Antibody Fv design against the FAD assembly factor SdhE

The Fv covered a mostly helical face of SdhE from Ichthyocystis. This surface combined exposed aliphatic and aromatic side chains with a row of acidic residues along one helix, and extended to the target's C-terminus.

Target sequence: MIEDDLRRLRWRCRRGMLELDIVLSEFLDDHASSLTEQQVGFLLRFLEFPDPYIFNALFSGCFSSGDPEVDSIIAMIK

Starting design: VH: QVQLEQSGAEVKKPGSSVKVSCKASGPDLDPYPVSWVRQAPGQGLEWMGRINVNYGIANYAQKFQGRVTFTADKSTATSYMELRSLKSEDTAVYYCARTEELDRSLEIGVWGLGTTVTVSS VL: DIVMTQSPLSLPVIPGEPASISCRSSQSLLRSSGKNYLDWYLQKPGQSPQLLIYLASKRFSGVPDRFSGSGSGTDFTLTISRVEAEDVGVYYCLQSNWLSPSTFGGGTKLEIK

Predicted complex (target, then binder):
């Protein structure tokens, strides 16, 4: 089961930037029970990026990481 | 009670730029994001964007992308909006407003009194 | 951008009677959390705007209970149960989803008949 991965994911979603903390925590509250292991992996990869990158990915109108797997997670959060 | 003090009225020529300041004061100066909103004479409210004052990162309405820059100085609790390449259509009152967190939502709560910017040839 | 359409543009009222203001969005403001990201503001003559209602139906601190918000998805209503003279001004809705640029409605001017 992915319960340890979900605990790690919640830890990684605490960024210390107000906008990110709100968006990511609410996304996990809504979706954590339905995420596949593959989607958890894509999300952990996305959260490896620095906060300014994550901010631009989520709050800019047009953004593409160049990675379809990461882009699929960005679309789920938005 | 946080209060927002904005810089004074400005008269500008087309093609120039303007920089409006917004200073927070009061007992609770936690660095919540600052929103900028303008209102042309006799017109409605127009959202310009929001800045995270801790990180200096902003997002802008598409209409203003490339023409506006938000900055912040945490040491003075002051944020700034600079609008470049001014046109007569930019004549408006420019408000700053402090964003508050209500029920995990970012809401525009405390407003400054506005700064009148007049662009005329 | 999400387009916010308010009606009516002008609303003359008799003090003591109810008033309703409509706001429609070009896209749903309801997210998977069950929240509707729609706010209502009042701008009294000569003043800065003030928040009345957030998340479609929640009254901001200090707002009288004669103000209420309702609706979901794309159609929202602000209701004033008994209009008072001090309620005059322009009412704006705002789509407040911080994941995209926010947009205001065009405004509804409430005035005493």
């Amino acid at each position: 089961m992915i319960e340890d991965d979900l605990r790690r994911l919640r830890w990684r979603c605490r960024r210390g930037m107000l906008e990110l903390d709100i968006v990511l925590s609410e996304f996990l509250d809504d979706h954590a029970s339905s995420l596949t292991e593959q989607q958890v992996g894509f999300l952990l990869r996305f959260l490896e990026f620095p906060d300014p990158y994550i901010f631009n990915a989520l709050f800019s109108g047009c953004f593409s990481s160049g990675d379809p797997e990461v882009d699929s997670i960005i679309a789920m959060i938005k | 009670q946080v209060q927002l003090e904005q810089s004074g009225a400005e008269v500008k020529k087309p093609g120039s730029s303007v920089k409006v300041s917004c200073k927070a004061s009061g007992p609770d100066l936690d660095p919540y994001p600052v929103s900028w909103v303008r209102q042309a004479p006799g017109q409605g409210l127009e959202w310009m964007g929001r800045i995270n004052v801790n990180y200096g990162i902003a997002n802008y309405a598409q209409k203003f992308q490339g023409r506006v820059t938000f900055t912040a100085d945490k040491s003075t609790a002051t944020s700034y909006m600079e609008l470049r390449s001014l046109k007569s259509e930019d004549t408006a009152v420019y408000y700053c407003a402090r964003t508050e967190e209500l029920d995990r939502s970012l809401e525009i709560g405390v407003w400054g009194l506005g700064t009148t910017v007049t662009v005329s040839s | 951008d999400i387009v916010m359409t308010q009606s009516p543009l002008s609303l003359p009222v008799i003090p003591g009677e109810p008033a309703s203001i409509s706001c429609r969005s070009s896209q749903s403001l309801l997210r998977s959390s069950g929240k509707n990201y729609l706010d209502w503001y009042l701008q009294k003559p000569g003043q800065s705007p003030q928040l009345l209602i957030y998340l479609a139906s929640k009254r901001f601190s200090g707002v009288p209970d004669r103000f209420s918000g309702s609706g979901s998805g794309t159609d929202f209503t602000l209701t004033i149960s008994r209009v008072e003279a001090e309620d005059v001004g322009v009412y704006y809705c705002l789509q407040s989803n911080w994941l995209s640029p926010s947009t205001f409605g065009g405004g509804t001017k409430l005035e005493i008949k």

All structures and outcomes were computed, not measured, with each mutation's effect inferred from how a prediction model rated the interface. H: and L: mark the binder's heavy and light chains, each numbered sequentially, and residues without a prefix belong to the target. Each step was built on and compared with the working design, the best found up to then.

The first step paired H:N59H in CDR-H2 with L:R31M in CDR-L1 and ranked far worse. No reliable binding pose emerged. H:N59 had only grazed F55 and F59, whereas L:R31 had hydrogen-bonded to the backbone of I77 and K78. Methionine cannot donate such bonds, a plausible cost, although the histidine may also have contributed.

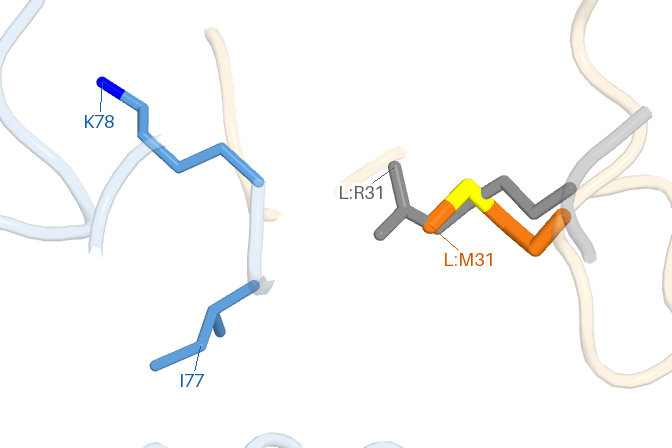
L:R31M near I77 and K78, laid onto the earlier pose, with the old side chain gray, the new one orange and target residues blue. Here and below, any dashes link polar atoms that lie close in one sampled model; the text counts only contacts that most of the models share.

L:W98I and L:S100R, both in CDR-L3, gave a better predicted binder, which became the working design. Tryptophan had lain against I22, V23 and F59, and isoleucine lay against E19, V23 and F59. The compact aliphatic group may have fitted this largely nonpolar patch more easily. Neither residue at L:100 held a steady contact, though arginine might complement the acidic target.

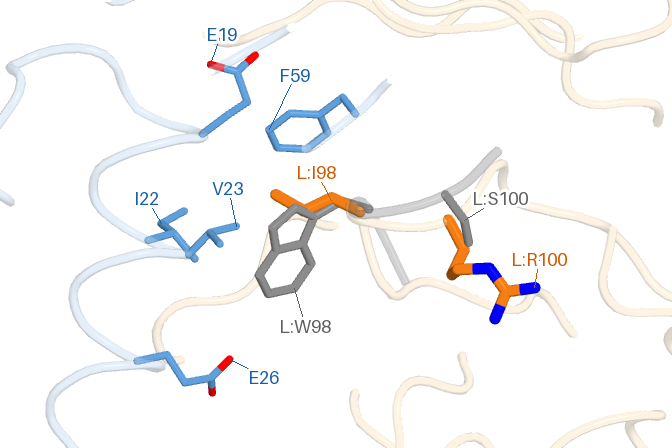
L:W98I and L:S100R with E19, I22, V23, E26 and F59.

With H:Y55S and H:I57V in CDR-H2, the design ranked far worse. The model could not place it with confidence. Tyrosine had covered M17, and isoleucine P52 and F55, so shrinking both probably removed too much nonpolar surface from one loop.

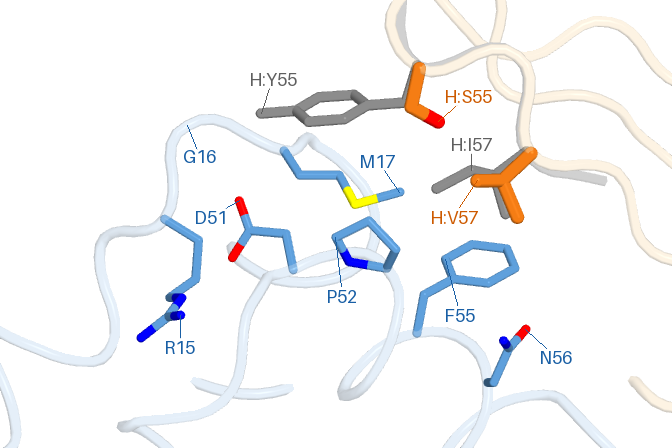
H:Y55S and H:I57V laid onto the earlier pose, near M17, P52 and F55.

Combining H:I57V with H:N59K made a poorer predicted binder. Valine still reached P52 and F55, and lysine rested on F59 and hydrogen-bonded to its backbone. Elsewhere, L:R31 lost its bond to I77. The lysine's new contacts were evidently not enough, perhaps because valine filled its site less fully.

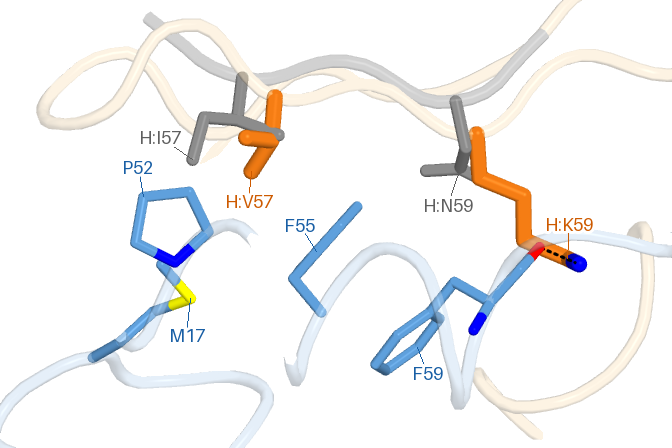
H:I57V and H:N59K with M17, P52, F55 and F59.

H:E101F in CDR-H3 and L:Y37H in CDR-L1 together ranked worse. Phenylalanine added L18 to the glutamate's contact with I22, but H:P33 came away from L18. The tyrosine's hydrogen bond to E26 also disappeared, presumably because histidine was too short to make it.

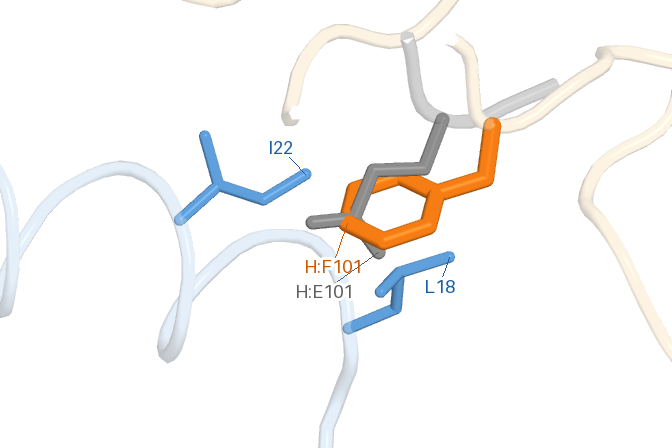
H:E101F beside L18 and I22.

The next step, H:L106M in CDR-H3 with L:L99N in CDR-L3, also ranked worse. Methionine kept L18 and I22 and picked up E19. L:L99 had nestled among V23, L58, F59 and K78, of which asparagine retained only V23. A small polar amide seemed a poor match for that mostly hydrophobic hollow.

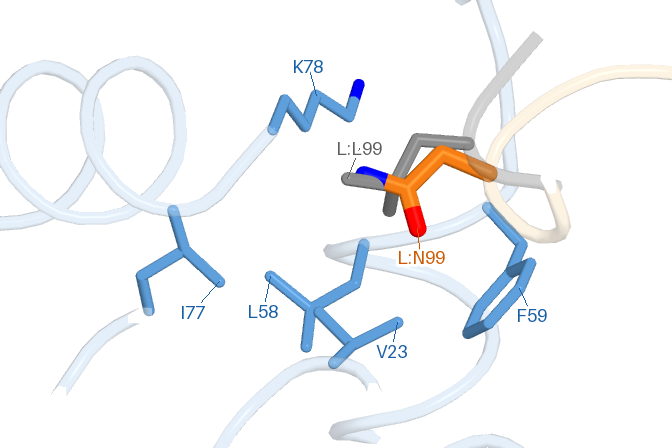
L:L99N with V23, L58, F59, I77 and K78.

A far poorer predicted binder came from H:R104S in CDR-H3 and L:I98H. It had no dependable pose. Serine could not reproduce the arginine's salt bridge with D29, and histidine put a polar ring where isoleucine had met V23 and F59. Either could have been responsible.

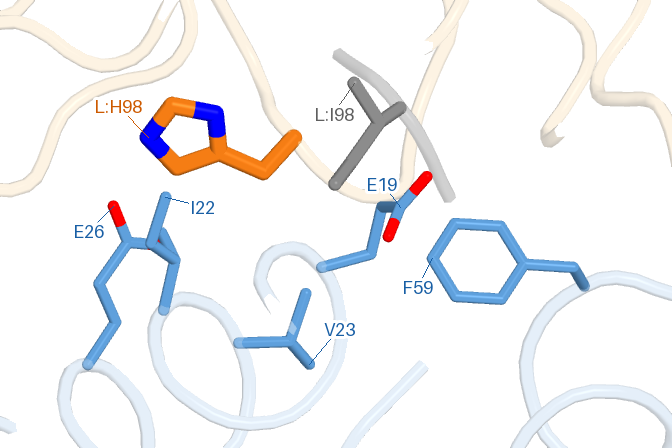
L:I98H with E19, I22, V23, E26 and F59.

Pairing H:R104S with H:L106Y ranked far worse too. Again the complex was too uncertain to read contacts from. Besides giving up the charge near D29, this step replaced the leucine on L18 and I22 with a bulky ring that may not have fitted against the helix.

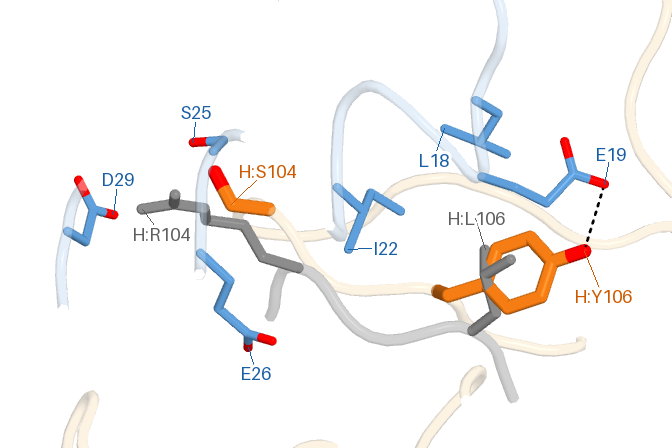
H:R104S and H:L106Y with L18, E19, I22 and D29.

H:R104Y with L:L99S was a poorer predicted binder. Tyrosine leaned on I22 instead of pairing with D29, and serine, like asparagine before it, touched only V23. L:R31 traded its bond to I77 for a salt bridge with D30, which apparently did not make up for these losses.

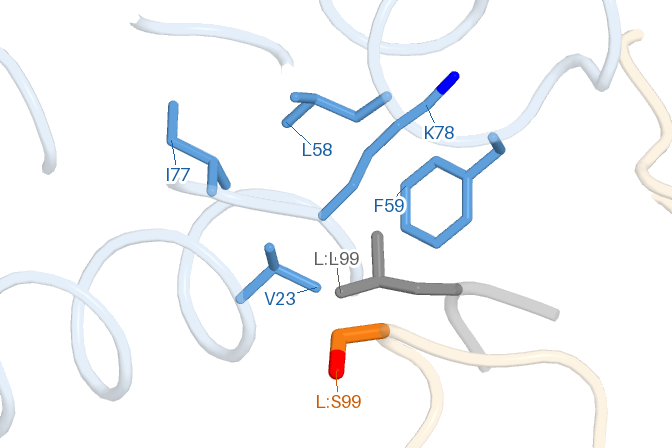
L:L99S with V23, L58, F59, I77 and K78.

The design carrying L:R31Q and L:L99W ranked far worse. No convincing pose was found. Glutamine lacks the reach and charge of the arginine that had bonded to the I77 backbone, and tryptophan may have overfilled the hollow that accommodated leucine.

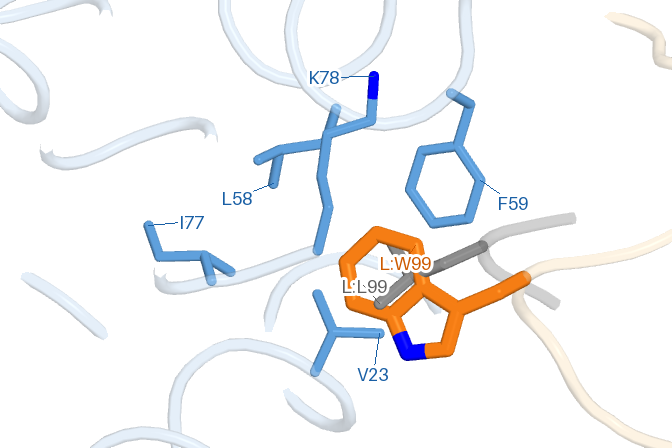
L:L99W with V23, L58, F59, I77 and K78.

H:P33I in CDR-H1 and H:I57L ranked better, and both entered the working design. Leucine kept P52 and F55 and also reached M17, possibly because it branches farther from the backbone than isoleucine. H:I33 stayed on L18, while H:P31 replaced H:Y32 against that residue. The gain came despite lost CDR-L1 hydrogen bonds to I77 and D30, and could not be assigned to one mutation.

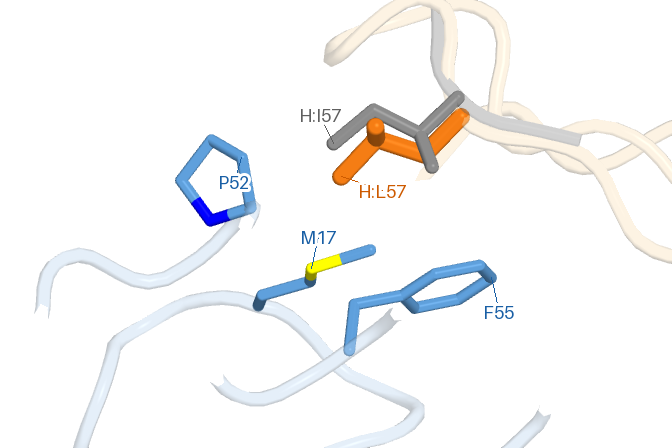
H:I57L with M17, P52 and F55.

Introducing H:Y55H and L:L99Q produced a poorer predicted binder. Histidine retained M17, added F55 and hydrogen-bonded to E19, but H:L106 slipped off L18. Glutamine gave up L58, F59 and K78, as the other polar replacements at L:99 had, suggesting that the hollow needed hydrocarbon as well as length.

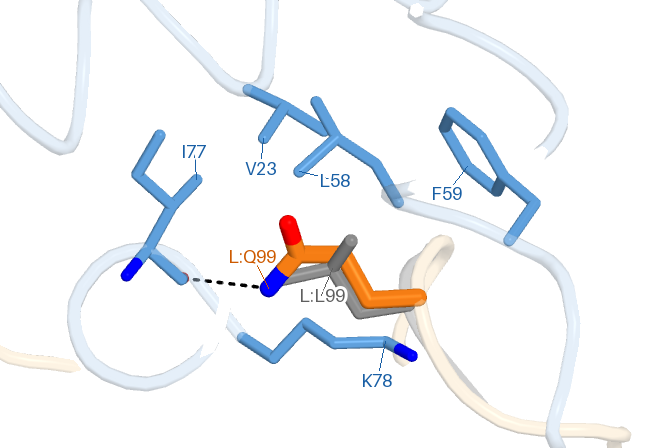
L:L99Q with V23, L58, F59, I77 and K78.

H:L57F and L:Y37K ranked worse. Phenylalanine met the same M17, P52 and F55 as leucine, and lysine turned the hydrogen bond with E26 into a salt bridge. L:S33 lost its own bond to E26, while other CDR-L1 bonds formed to D30. These contacts offered no clear explanation for the decline.

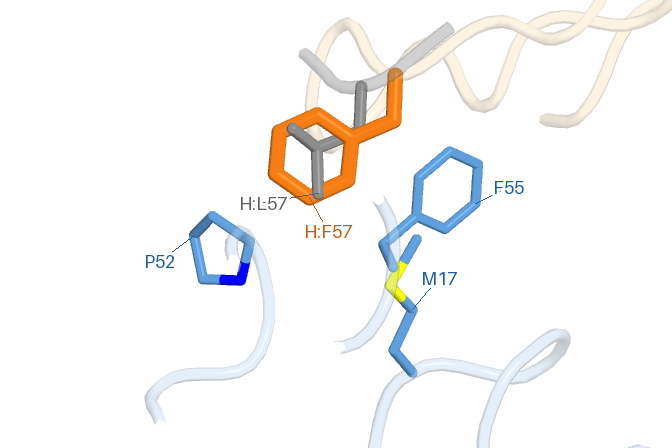
H:L57F with M17, P52 and F55.

The combination of H:L57A and H:R104T was a far poorer predicted binder. Alanine held only F55, leaving M17 and P52. The arginine lay along I22 in this working design, and threonine scarcely reached it. Both shorter side chains probably left nonpolar target surface uncovered.

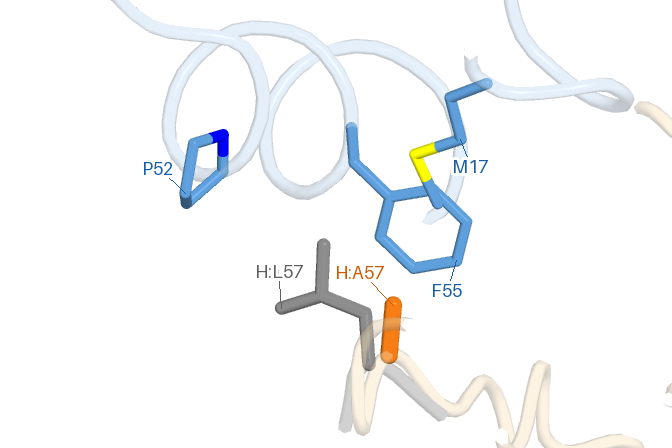
H:L57A with M17, P52 and F55.

H:T99L and H:E107I, at the two ends of CDR-H3, ranked better and were carried into the working design. Neither position touched the target steadily, before or after. Elsewhere, H:N59 settled on F59, H:L106 gained E19 and L:R31 regained I77, while H:N52 left M17 and L:I98 lost a contact with I22. The effect was presumably indirect, through support for the loop or less negative charge near an acidic surface.

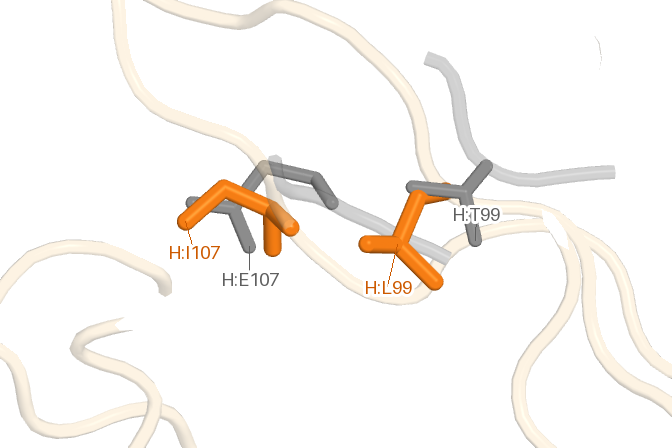
H:T99L and H:E107I, with no target residue close enough to be drawn.

With H:P31M in CDR-H1 and H:L106I, the design ranked far worse. Methionine did not keep the proline's contact with L18, and isoleucine held L18 and I22 but lost E19. H:N59 also left F59, and L:R100 lost a backbone bond it had formed with K78. Removing proline's rigidity or moving leucine's branch point may have disturbed the fit.

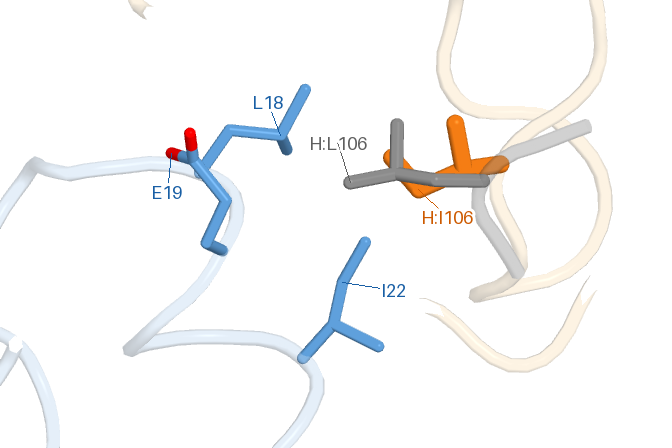
H:L106I with L18, E19 and I22.

H:L57I, restoring the starting residue, and H:S105T in CDR-H3 made a far poorer predicted binder. Isoleucine still touched M17, P52 and F55, and threonine brushed I22 as serine had. However, L:I98 and L:L99 both lost F59, and H:L106 lost E19, although H:Y55 gained contacts with G16 and M17. The extra branching close to the backbone may have shifted how the Fv sat.

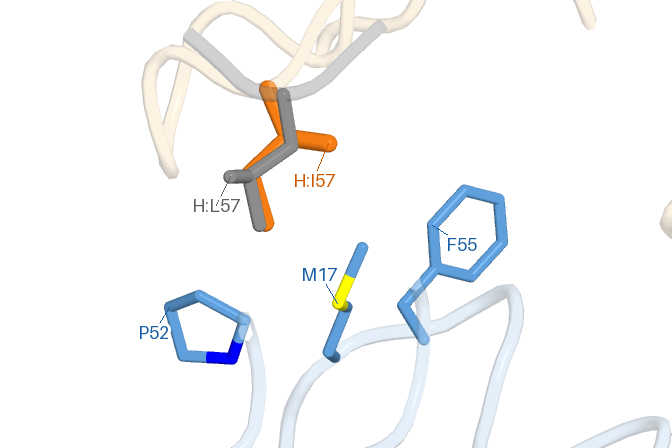
H:L57I with M17, P52 and F55.

H:L57M together with L:I98F ranked worse. Methionine preserved leucine's partners, and phenylalanine added I22 to E19, V23 and F59, but L:R100 lost its bond to K78. As with the original tryptophan, a ring at L:98 may have fitted less well than isoleucine, though the more flexible methionine could share the blame.

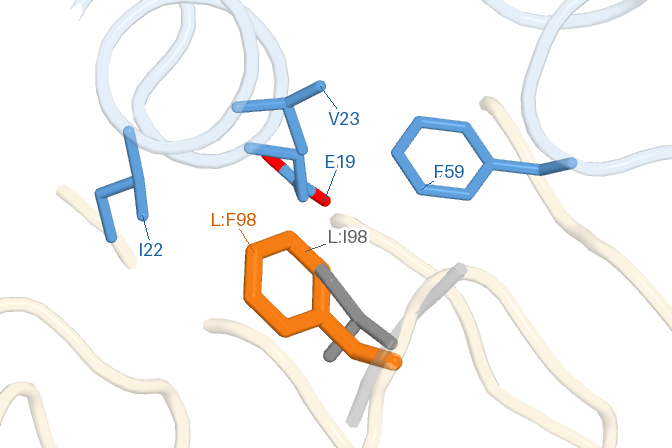
L:I98F with E19, I22, V23 and F59.

The best design overall carried H:P33I, H:I57L, H:T99L, H:E107I, L:W98I and L:S100R. It ranked far better than the start and had a confidently predicted interface.

Final design: VH: QVQLEQSGAEVKKPGSSVKVSCKASGPDLDPYIVSWVRQAPGQGLEWMGRINVNYGLANYAQKFQGRVTFTADKSTATSYMELRSLKSEDTAVYYCARLEELDRSLIIGVWGLGTTVTVSS VL: DIVMTQSPLSLPVIPGEPASISCRSSQSLLRSSGKNYLDWYLQKPGQSPQLLIYLASKRFSGVPDRFSGSGSGTDFTLTISRVEAEDVGVYYCLQSNILRPSTFGGGTKLEIK

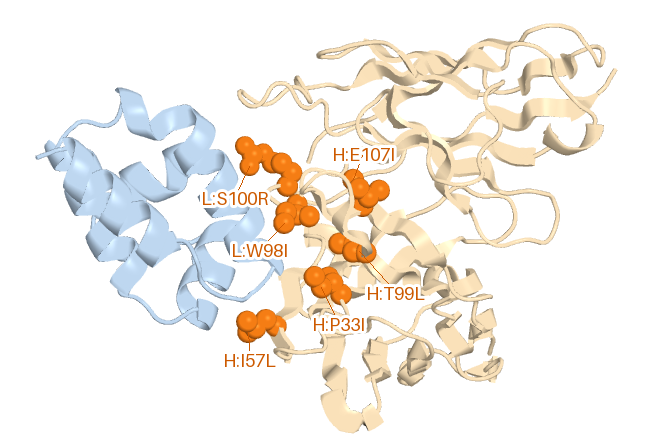
The whole final complex, with the target pale blue, the binder pale orange and side chains that differ from the start as orange spheres.

Because mutations came in pairs, preferences at single positions remained inferences. The predictions favored medium-sized aliphatic side chains over the target's nonpolar surface: leucine at H:57 for M17, P52 and F55, leucine at H:106 for L18, E19 and I22, isoleucine at L:98 for V23 and F59, and leucine at L:99 for the hollow formed by V23, L58, F59 and K78. H:P31, H:I33 and H:Y55 completed the cover around M17, L18 and E19, with hydrophobic residues at H:99 and H:107 behind the interface.

Around this core, the predictions favored hydrogen-bond donors: H:N52 for E19, L:S33 and L:Y37 for E26, L:S32 for D30, and arginines at L:31 and L:100 for the C-terminal backbone. Arginine was also preferred at H:104, although its partner varied and was S25 in the final model. The changes to avoid were those seen in poorer predicted binders: polar residues at L:99, rings in the aliphatic positions, shortening H:57, and replacing H:R104 or L:R31. Even exchanging leucine for isoleucine or methionine at H:57 or H:106 appeared only in designs that ranked worse.